# A helical minibinder against ZapB

The starting design was a 79-residue minibinder whose long first helix lay along a helical stretch of the cell division protein ZapB from Arcobacteraceae, with a second helix adding contacts. All structures and binding effects described here were predicted, and none is an experimental finding.

Target sequence: MKIVETISKQVDKLLLDYKNLKAEKFALEEKIKELVNENDKLERNNQDMILKIDTLLKKEKLNEQS

Starting design: DPEISEGMTPRERRKVRRRQRAERKRRRIDRLMDRIIPTLLRAKGYLRAMQAAGEVDPVLMALVLQDLQRVPNLAAQMQ

A model of the two together, with the target as the first chain:
């Protein structure tokens, strides 16, 4: 029965390796979600700053015309 | 492409296409990993049955080897 035991040990190693890979993949996906969310937040902040600058430039243009 | 619009800049289009490619690859890997673990567990079940019986069953061993051959094919599809 050594052949069955040998193959069983190899299957156990494969199961452990694939379970560890699945866990690592999940952790990386969670990190990607965090980075995407932070990137989206920064993009919104940039858009808000652009709108504020545009408002100030429009006010300055109106003051020049008076 | 449903996520690409007519007014999209080249930079915006490239960003959408990169995200789409990454998402398709992740879905493929998930499907393959979801098939690999049950395949290995099935092979383990056959091996446990032979260990309990104290003998090598040629039919069960063929099923083990068939399942184990399936794993390299699935892993190759993950690239």
């Amino acid at each position: 029965m050594k052949i069955v035991e040998t193959i069983s040990k190899q299957v156990d190693k494969l199961l452990l390796d694939y379970k560890n890979l699945k866990a690592e993949k999940f952790a990386l996906e969670e990190k990607i979600k965090e980075l995407v969310n932070e990137n989206d937040k920064l993009e919104r902040n940039n858009q808000d700053m652009i709108l504020k600058i545009d408002t100030l430039l429009k006010k300055e243009k109106l003051n020049e015309q008076s | 492409d449903p996520e690409i619009s007519e007014g999209m800049t080249p930079r915006e289009r490239r960003k959408v296409r990169r995200r789409q490619r990454a998402e398709r690859k992740r879905r493929r890997i998930d499907r393959l990993m979801d098939r690999i673990i049950p395949t290995l567990l099935r092979a383990k079940g056959y091996l446990r049955a032979m260990q309990a019986a104290g003998e090598v069953d040629p039919v069960l061993m063929a099923l083990v080897l068939q399942d184990l051959q399936r794993v390299p094919n699935l892993a190759a599809q993950m690239q």

Near the target's N-terminus, binder Leu47, Met50, Gln51 and Met61 covered a patch around ZapB Val4 and Ile7. In the middle, binder Ile36, Leu40 and Leu41 met a hydrophobic stripe of ZapB Leu14, Leu15 and Tyr18. Salt bridges flanked it, joining binder Lys44, Asp34 and Asp30 to ZapB Asp12, Lys22 and Lys25, respectively. Below, target residues are marked ZapB; all others belong to the binder.

## The central stripe and the N-terminal patch

What Ile36Leu, Leu40Ala and Met50Lys produced was far weaker predicted binding. No reliable bound arrangement emerged, so only the old contacts offered clues. Alanine probably left ZapB Leu14 and Leu15 poorly covered, while lysine brought a charge to a site that had rested on hydrophobic ZapB Val4.

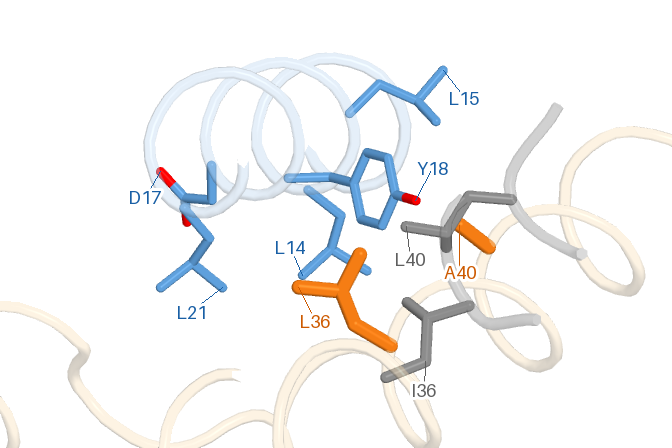
Leu40Ala and Ile36Leu beside ZapB Leu14, Leu15 and Tyr18, with old side chains gray, new ones orange and target residues blue. The close-ups each come from a single predicted structure, whose polar contacts are dashed; the text counts only contacts that most of the models share.

Judged against the starting design, Ile36Leu, Leu40Met and Met61Ala conferred greatly diminished predicted binding. Met40 still reached ZapB Leu14 and Leu15, but the binder shifted, position 61 moved from ZapB Ile7 to Ile3, and Asp34 lost its salt bridge. Staying hydrophobic was apparently not enough to preserve the fit.

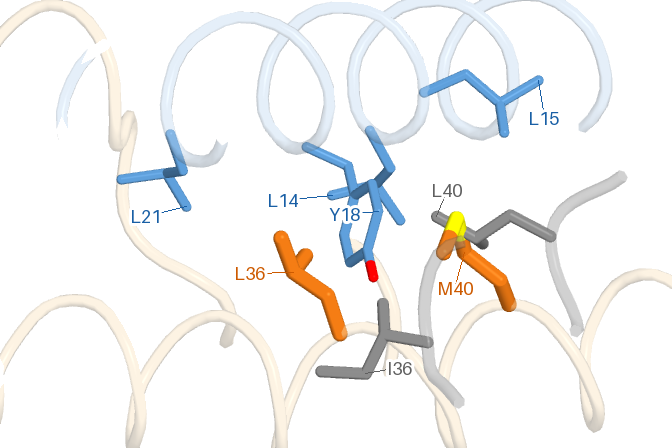
Leu40Met and Ile36Leu beside ZapB Leu14, Leu15 and Tyr18.

For Ile29Lys, Lys44Phe and Leu47Phe, the prediction was a large setback. The binder could not be placed with confidence. Phenylalanine could not replace the Lys44 bridge to ZapB Asp12, and a rigid ring at 47 may have crowded ZapB Ile7, Ser8 and Val11.

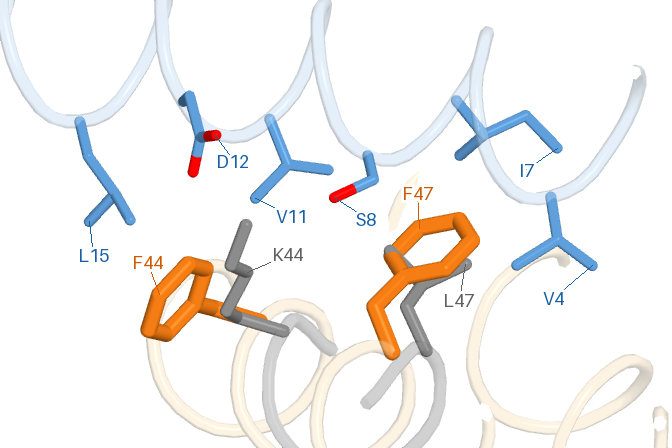
Leu47Phe and Lys44Phe, overlaid on the earlier pose, near ZapB Ser8, Val11 and Asp12.

With Arg35Glu, Leu41Glu and Leu47Val, the binder was expected to hold more tightly than the starting design. Glu41 kept leucine's contact with ZapB Leu15 and added a salt bridge to ZapB Lys19; glutamate can suit such a border because its carbon stem packs while its tip pairs with a charge. The smaller Val47 retained only ZapB Ser8 among its partners, Gln51 gained a hydrogen bond to that serine, and position 35 still made no lasting contact. Their separate contributions were unknown, and all three edits were carried forward as the best design so far.

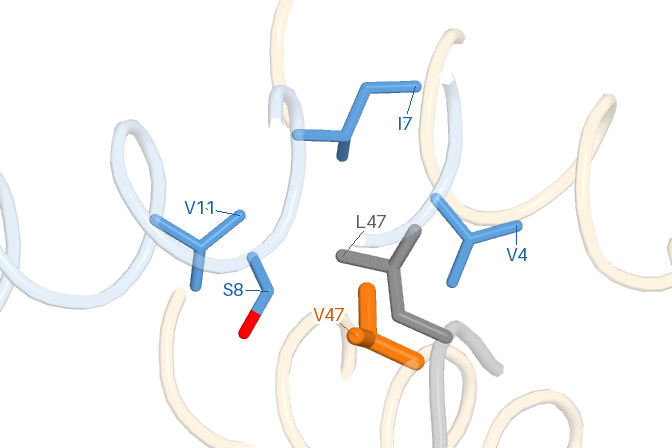
Leu47Val beside ZapB Val4, Ile7, Ser8 and Val11.

## The charged flank and the connecting loop

What Asp34Pro, Val56Leu and Val64Ala yielded was much weaker computed binding. No dependable complex was found. Val56 had rested on ZapB Met1, and Val64 had grazed ZapB Ile7. Proline removed the charge that paired with ZapB Lys22 and, lacking a backbone amide hydrogen, may have disrupted the first helix.

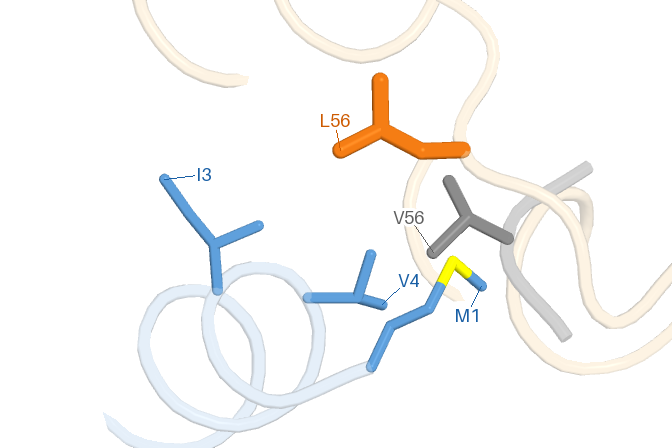
Val56Leu beside ZapB Met1, Ile3 and Val4.

Compared with the best design so far, Ile29Trp, Asp34Arg and Glu55Gln left predicted binding about the same and were not kept. Trp29 extended the contact with ZapB Lys25 to ZapB Leu21 and Lys22, while Arg34 gave up the salt bridge and Met33 left ZapB Leu21. Position 55 still only brushed ZapB Met1. Gains and losses may have cancelled.

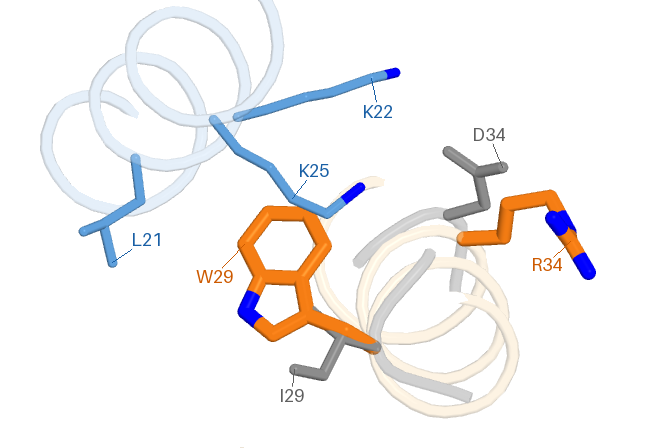
Ile29Trp and Asp34Arg beside ZapB Leu21, Lys22 and Lys25.

## The surface shared by both helices

Asp30Thr, Val47Trp and Met78Tyr amounted to a severe predicted setback. The binder's placement became uncertain. Tryptophan was probably too large for valine's spot against ZapB Ser8, and threonine could not sustain the salt bridge to ZapB Lys25.

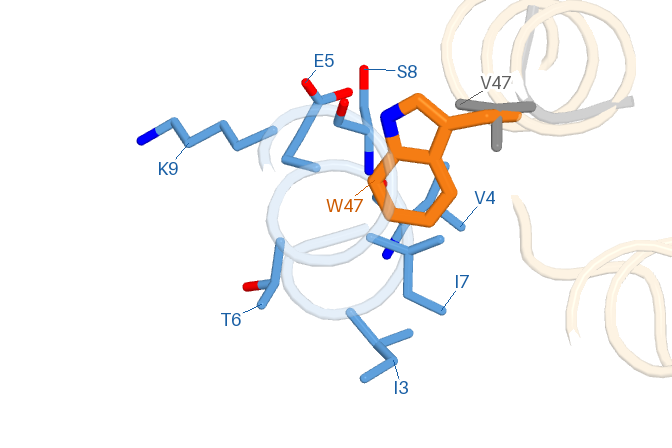
Val47Trp, overlaid on the earlier pose, near ZapB Val4, Ile7 and Ser8.

The design with Leu40Ala, Gln51Pro and Ala75Glu was predicted to bind more loosely than the best design so far. Ala40 kept ZapB Leu15 but lost ZapB Leu14 and Tyr18, and Pro51 gave up hydrogen bonds to ZapB Glu5 and Ser8. A new hydrogen bond from Glu75 to ZapB Tyr18 apparently could not compensate.

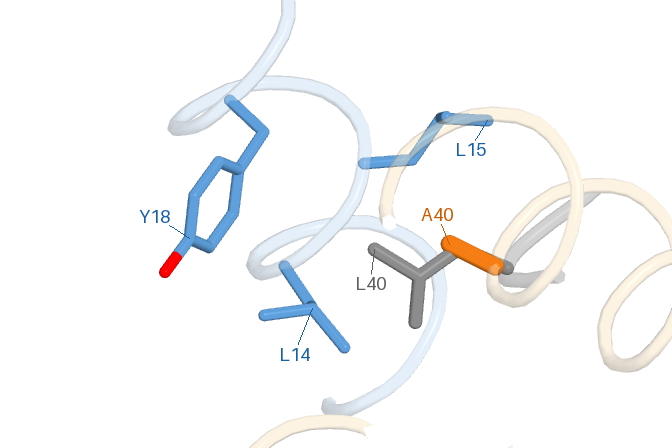
Leu40Ala beside ZapB Leu14, Leu15 and Tyr18.

What came of Val47His, Met50Ile and Leu68Ser was far weaker modelled binding. Without a trustworthy complex, the cause remained open. Histidine again put a ring where valine had met ZapB Ser8, and small, polar serine likely withdrew the cover Leu68 had given ZapB Val11.

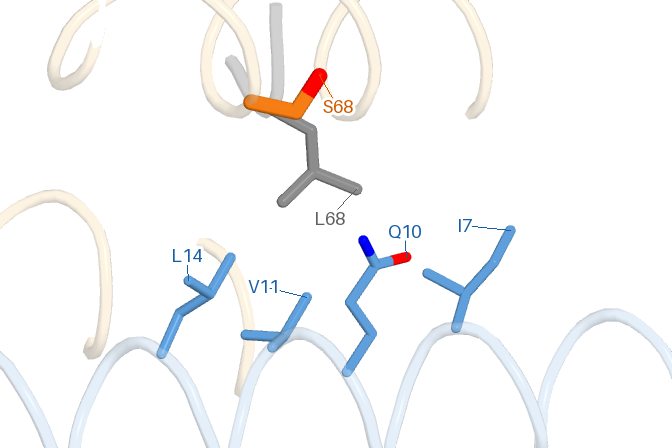
Leu68Ser, overlaid on the earlier pose, near ZapB Ile7, Val11 and Leu14.

Against the best design so far, Ile29Val, Leu40Val and Lys44Leu diminished predicted binding. Val29 still touched ZapB Lys25, but the shorter Val40 no longer reached ZapB Tyr18. Leu44 traded the bridge to ZapB Asp12 for packing against ZapB Val11. Arg48 took over that bridge, seemingly without making up the losses.

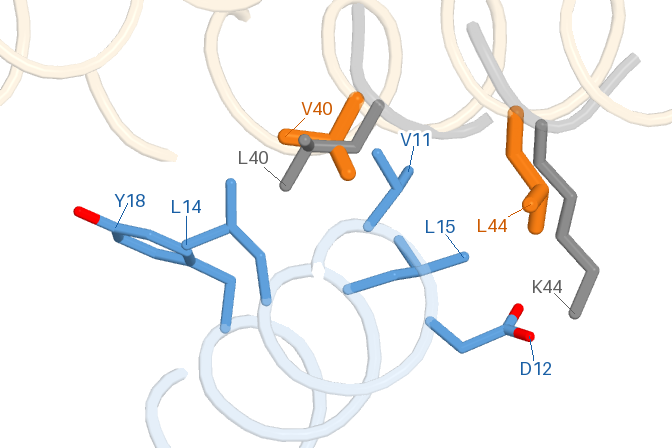
Leu40Val and Lys44Leu beside ZapB Val11, Asp12, Leu15 and Tyr18.

In sum, Ile29Met, Val47Ile and Glu55Lys were predicted to be roughly neutral, and they were not kept. Ile47 added contacts with ZapB Ile7 and Val11, but Gln51 lost its hydrogen bond to ZapB Ser8 and Met29 only skimmed ZapB Lys25. That bond had also been absent with Leu47, suggesting a trade between bulk at 47 and hydrogen bonding one turn away.

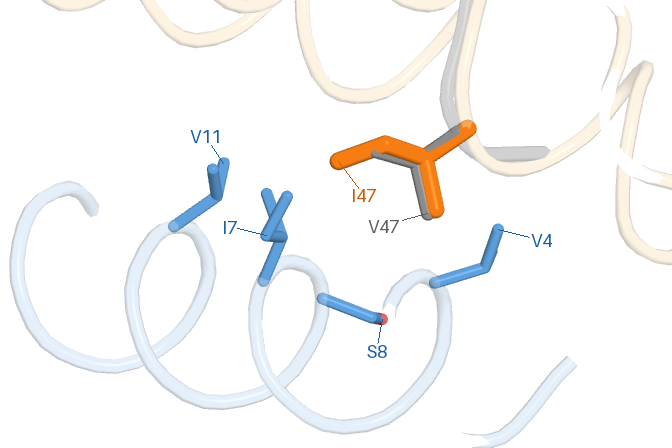
Val47Ile beside ZapB Ile7, Ser8 and Val11.

With Gln51Arg, Gly54Gln and Leu68His, the expected grip was far looser than that of the best design so far. No convincing bound position remained. Arginine may have disturbed the hydrogen bonding to ZapB Glu5 and Ser8, and polar histidine probably suited ZapB Val11 poorly. Replacing flexible Gly54 could also have strained the loop.

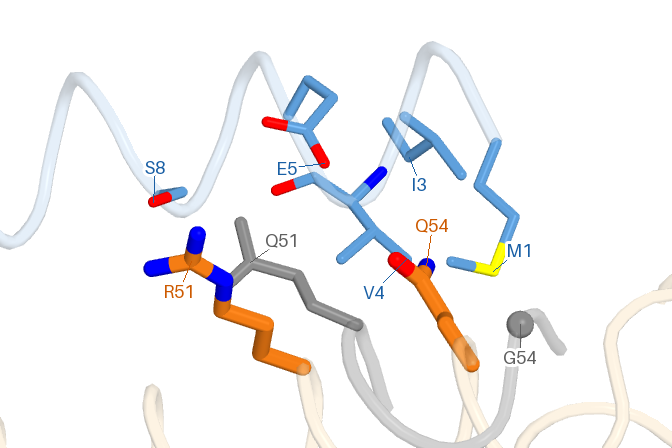
Gln51Arg and Gly54Gln, overlaid on the earlier pose, near ZapB Met1, Glu5 and Ser8.

## Along and around the long helix

What Ile37Trp, Leu65Met and Ala75Leu gave was weaker predicted binding. Ile37 had lain against ZapB Tyr18, Lys19 and Lys22, whereas tryptophan met ZapB Leu15 and Tyr18. Asp34 lost its bridge and Glu41 left ZapB Leu15, perhaps displaced by the large ring. Positions 65 and 75 stayed peripheral, and new contacts farther along, around ZapB Ile32 and Leu35, apparently did not compensate.

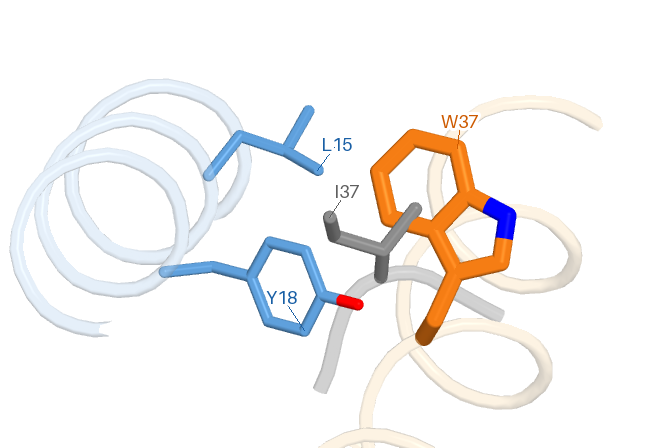
Ile37Trp beside ZapB Leu15 and Tyr18, with the old binder overlaid on the new pose.

Relative to the best design so far, Ile37Leu, Ala43Val and Lys44Arg reduced computed binding. Leu37 kept only ZapB Tyr18, Arg44 lay against ZapB Leu15 instead of pairing with ZapB Asp12, and Glu41 lost its bridge, although Val43 settled against ZapB Val11. Even these conservative edits changed branching and reach, which seemed to matter here.

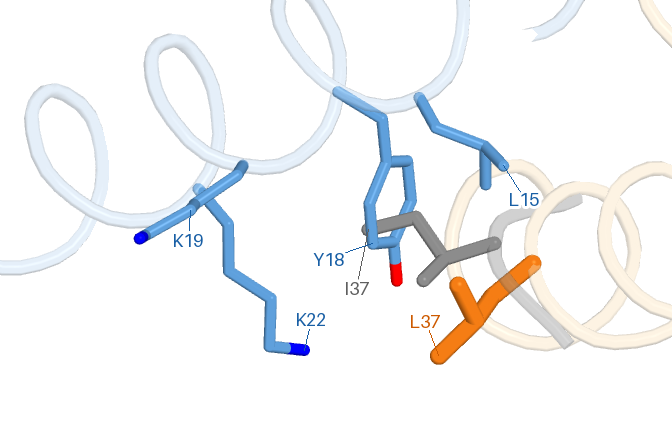
Ile37Leu beside ZapB Tyr18, Lys19 and Lys22.

The predicted result of Asp34Glu, Ala43Lys and Gln51Tyr was a major setback. Lys43 formed a hydrogen bond to ZapB Gln10, but the binder shifted, and neither Glu34 nor Tyr51 held a steady contact. A long lysine where alanine had grazed ZapB Val11 may have pushed the helices out of alignment.

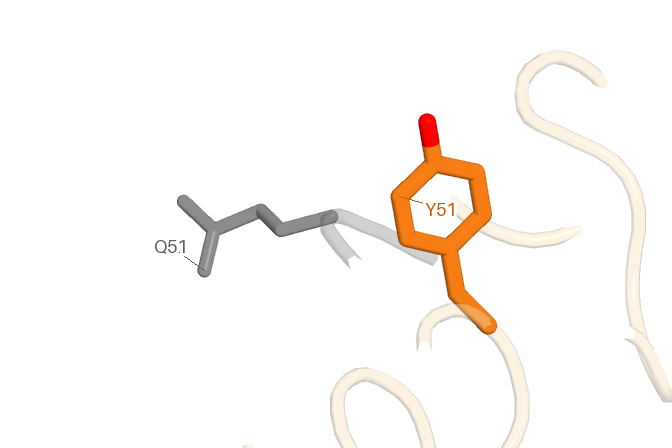
Gln51Tyr, with the old binder overlaid on the new pose.

With Glu23Tyr, Pro38Ala and Pro72Ala, the binder was predicted to hold more tightly than the best design so far. The contacts did not explain this: none of these positions steadily touched the target before or after, and some packing elsewhere was lost, including Leu68 against ZapB Val11. Replacing prolines with helix-favoring alanine may have steadied both helices, though Tyr23 could also have contributed. All three edits were kept.

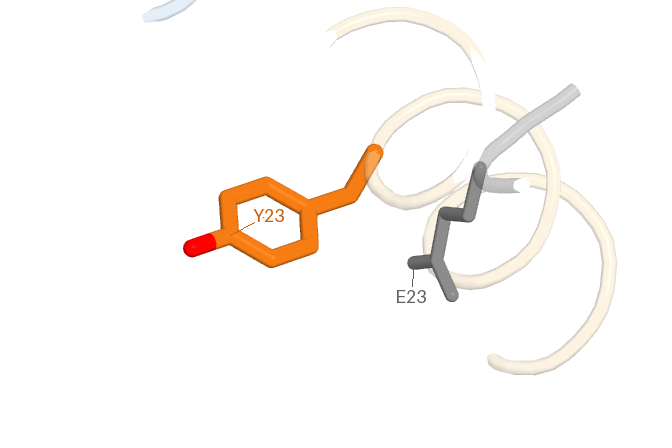
Glu23Tyr, with no target residue close enough to be drawn.

## The whole interface

The best design overall carried Glu23Tyr, Arg35Glu, Pro38Ala, Leu41Glu, Leu47Val and Pro72Ala. It was predicted to bind far better than the start, with a confidently modelled interface.

Final design: DPEISEGMTPRERRKVRRRQRAYRKRRRIDRLMDEIIATLERAKGYVRAMQAAGEVDPVLMALVLQDLQRVANLAAQMQ

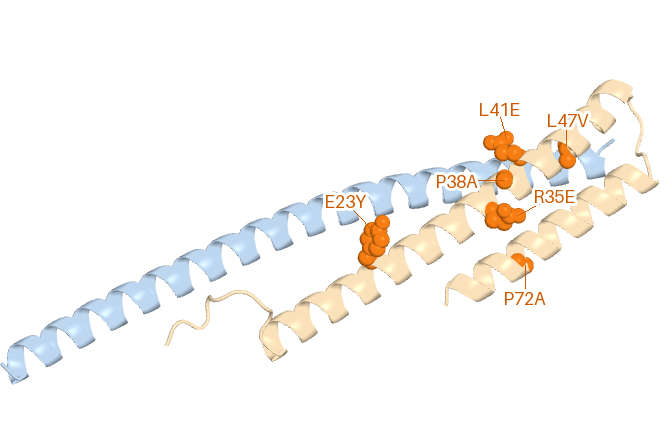
The final complex, with ZapB pale blue, the binder pale orange and side chains that differ from the start as orange spheres.

Because edits always came in groups, the lessons for single positions were inferences. The predictions favored an aliphatic center, with Ile37 and Leu40 covering the stripe around ZapB Leu14, Leu15 and Tyr18; every design replacing either fared worse. Around it they favored complementary charges, especially Glu41 facing ZapB Lys19 and Lys44 facing ZapB Asp12, whereas the Asp34 bridge was dispensable in one combination. At the N-terminal patch they favored a compact valine or isoleucine at 47, Gln51 to hydrogen-bond with ZapB Glu5 and Ser8, and hydrophobic cover from Met50 and Met61. Alanine appeared preferable to proline at helical positions 38 and 72. The predictions disfavored designs with rings at 47, polar replacements for Leu68, a shortened side chain at 40 or new prolines in the long helix.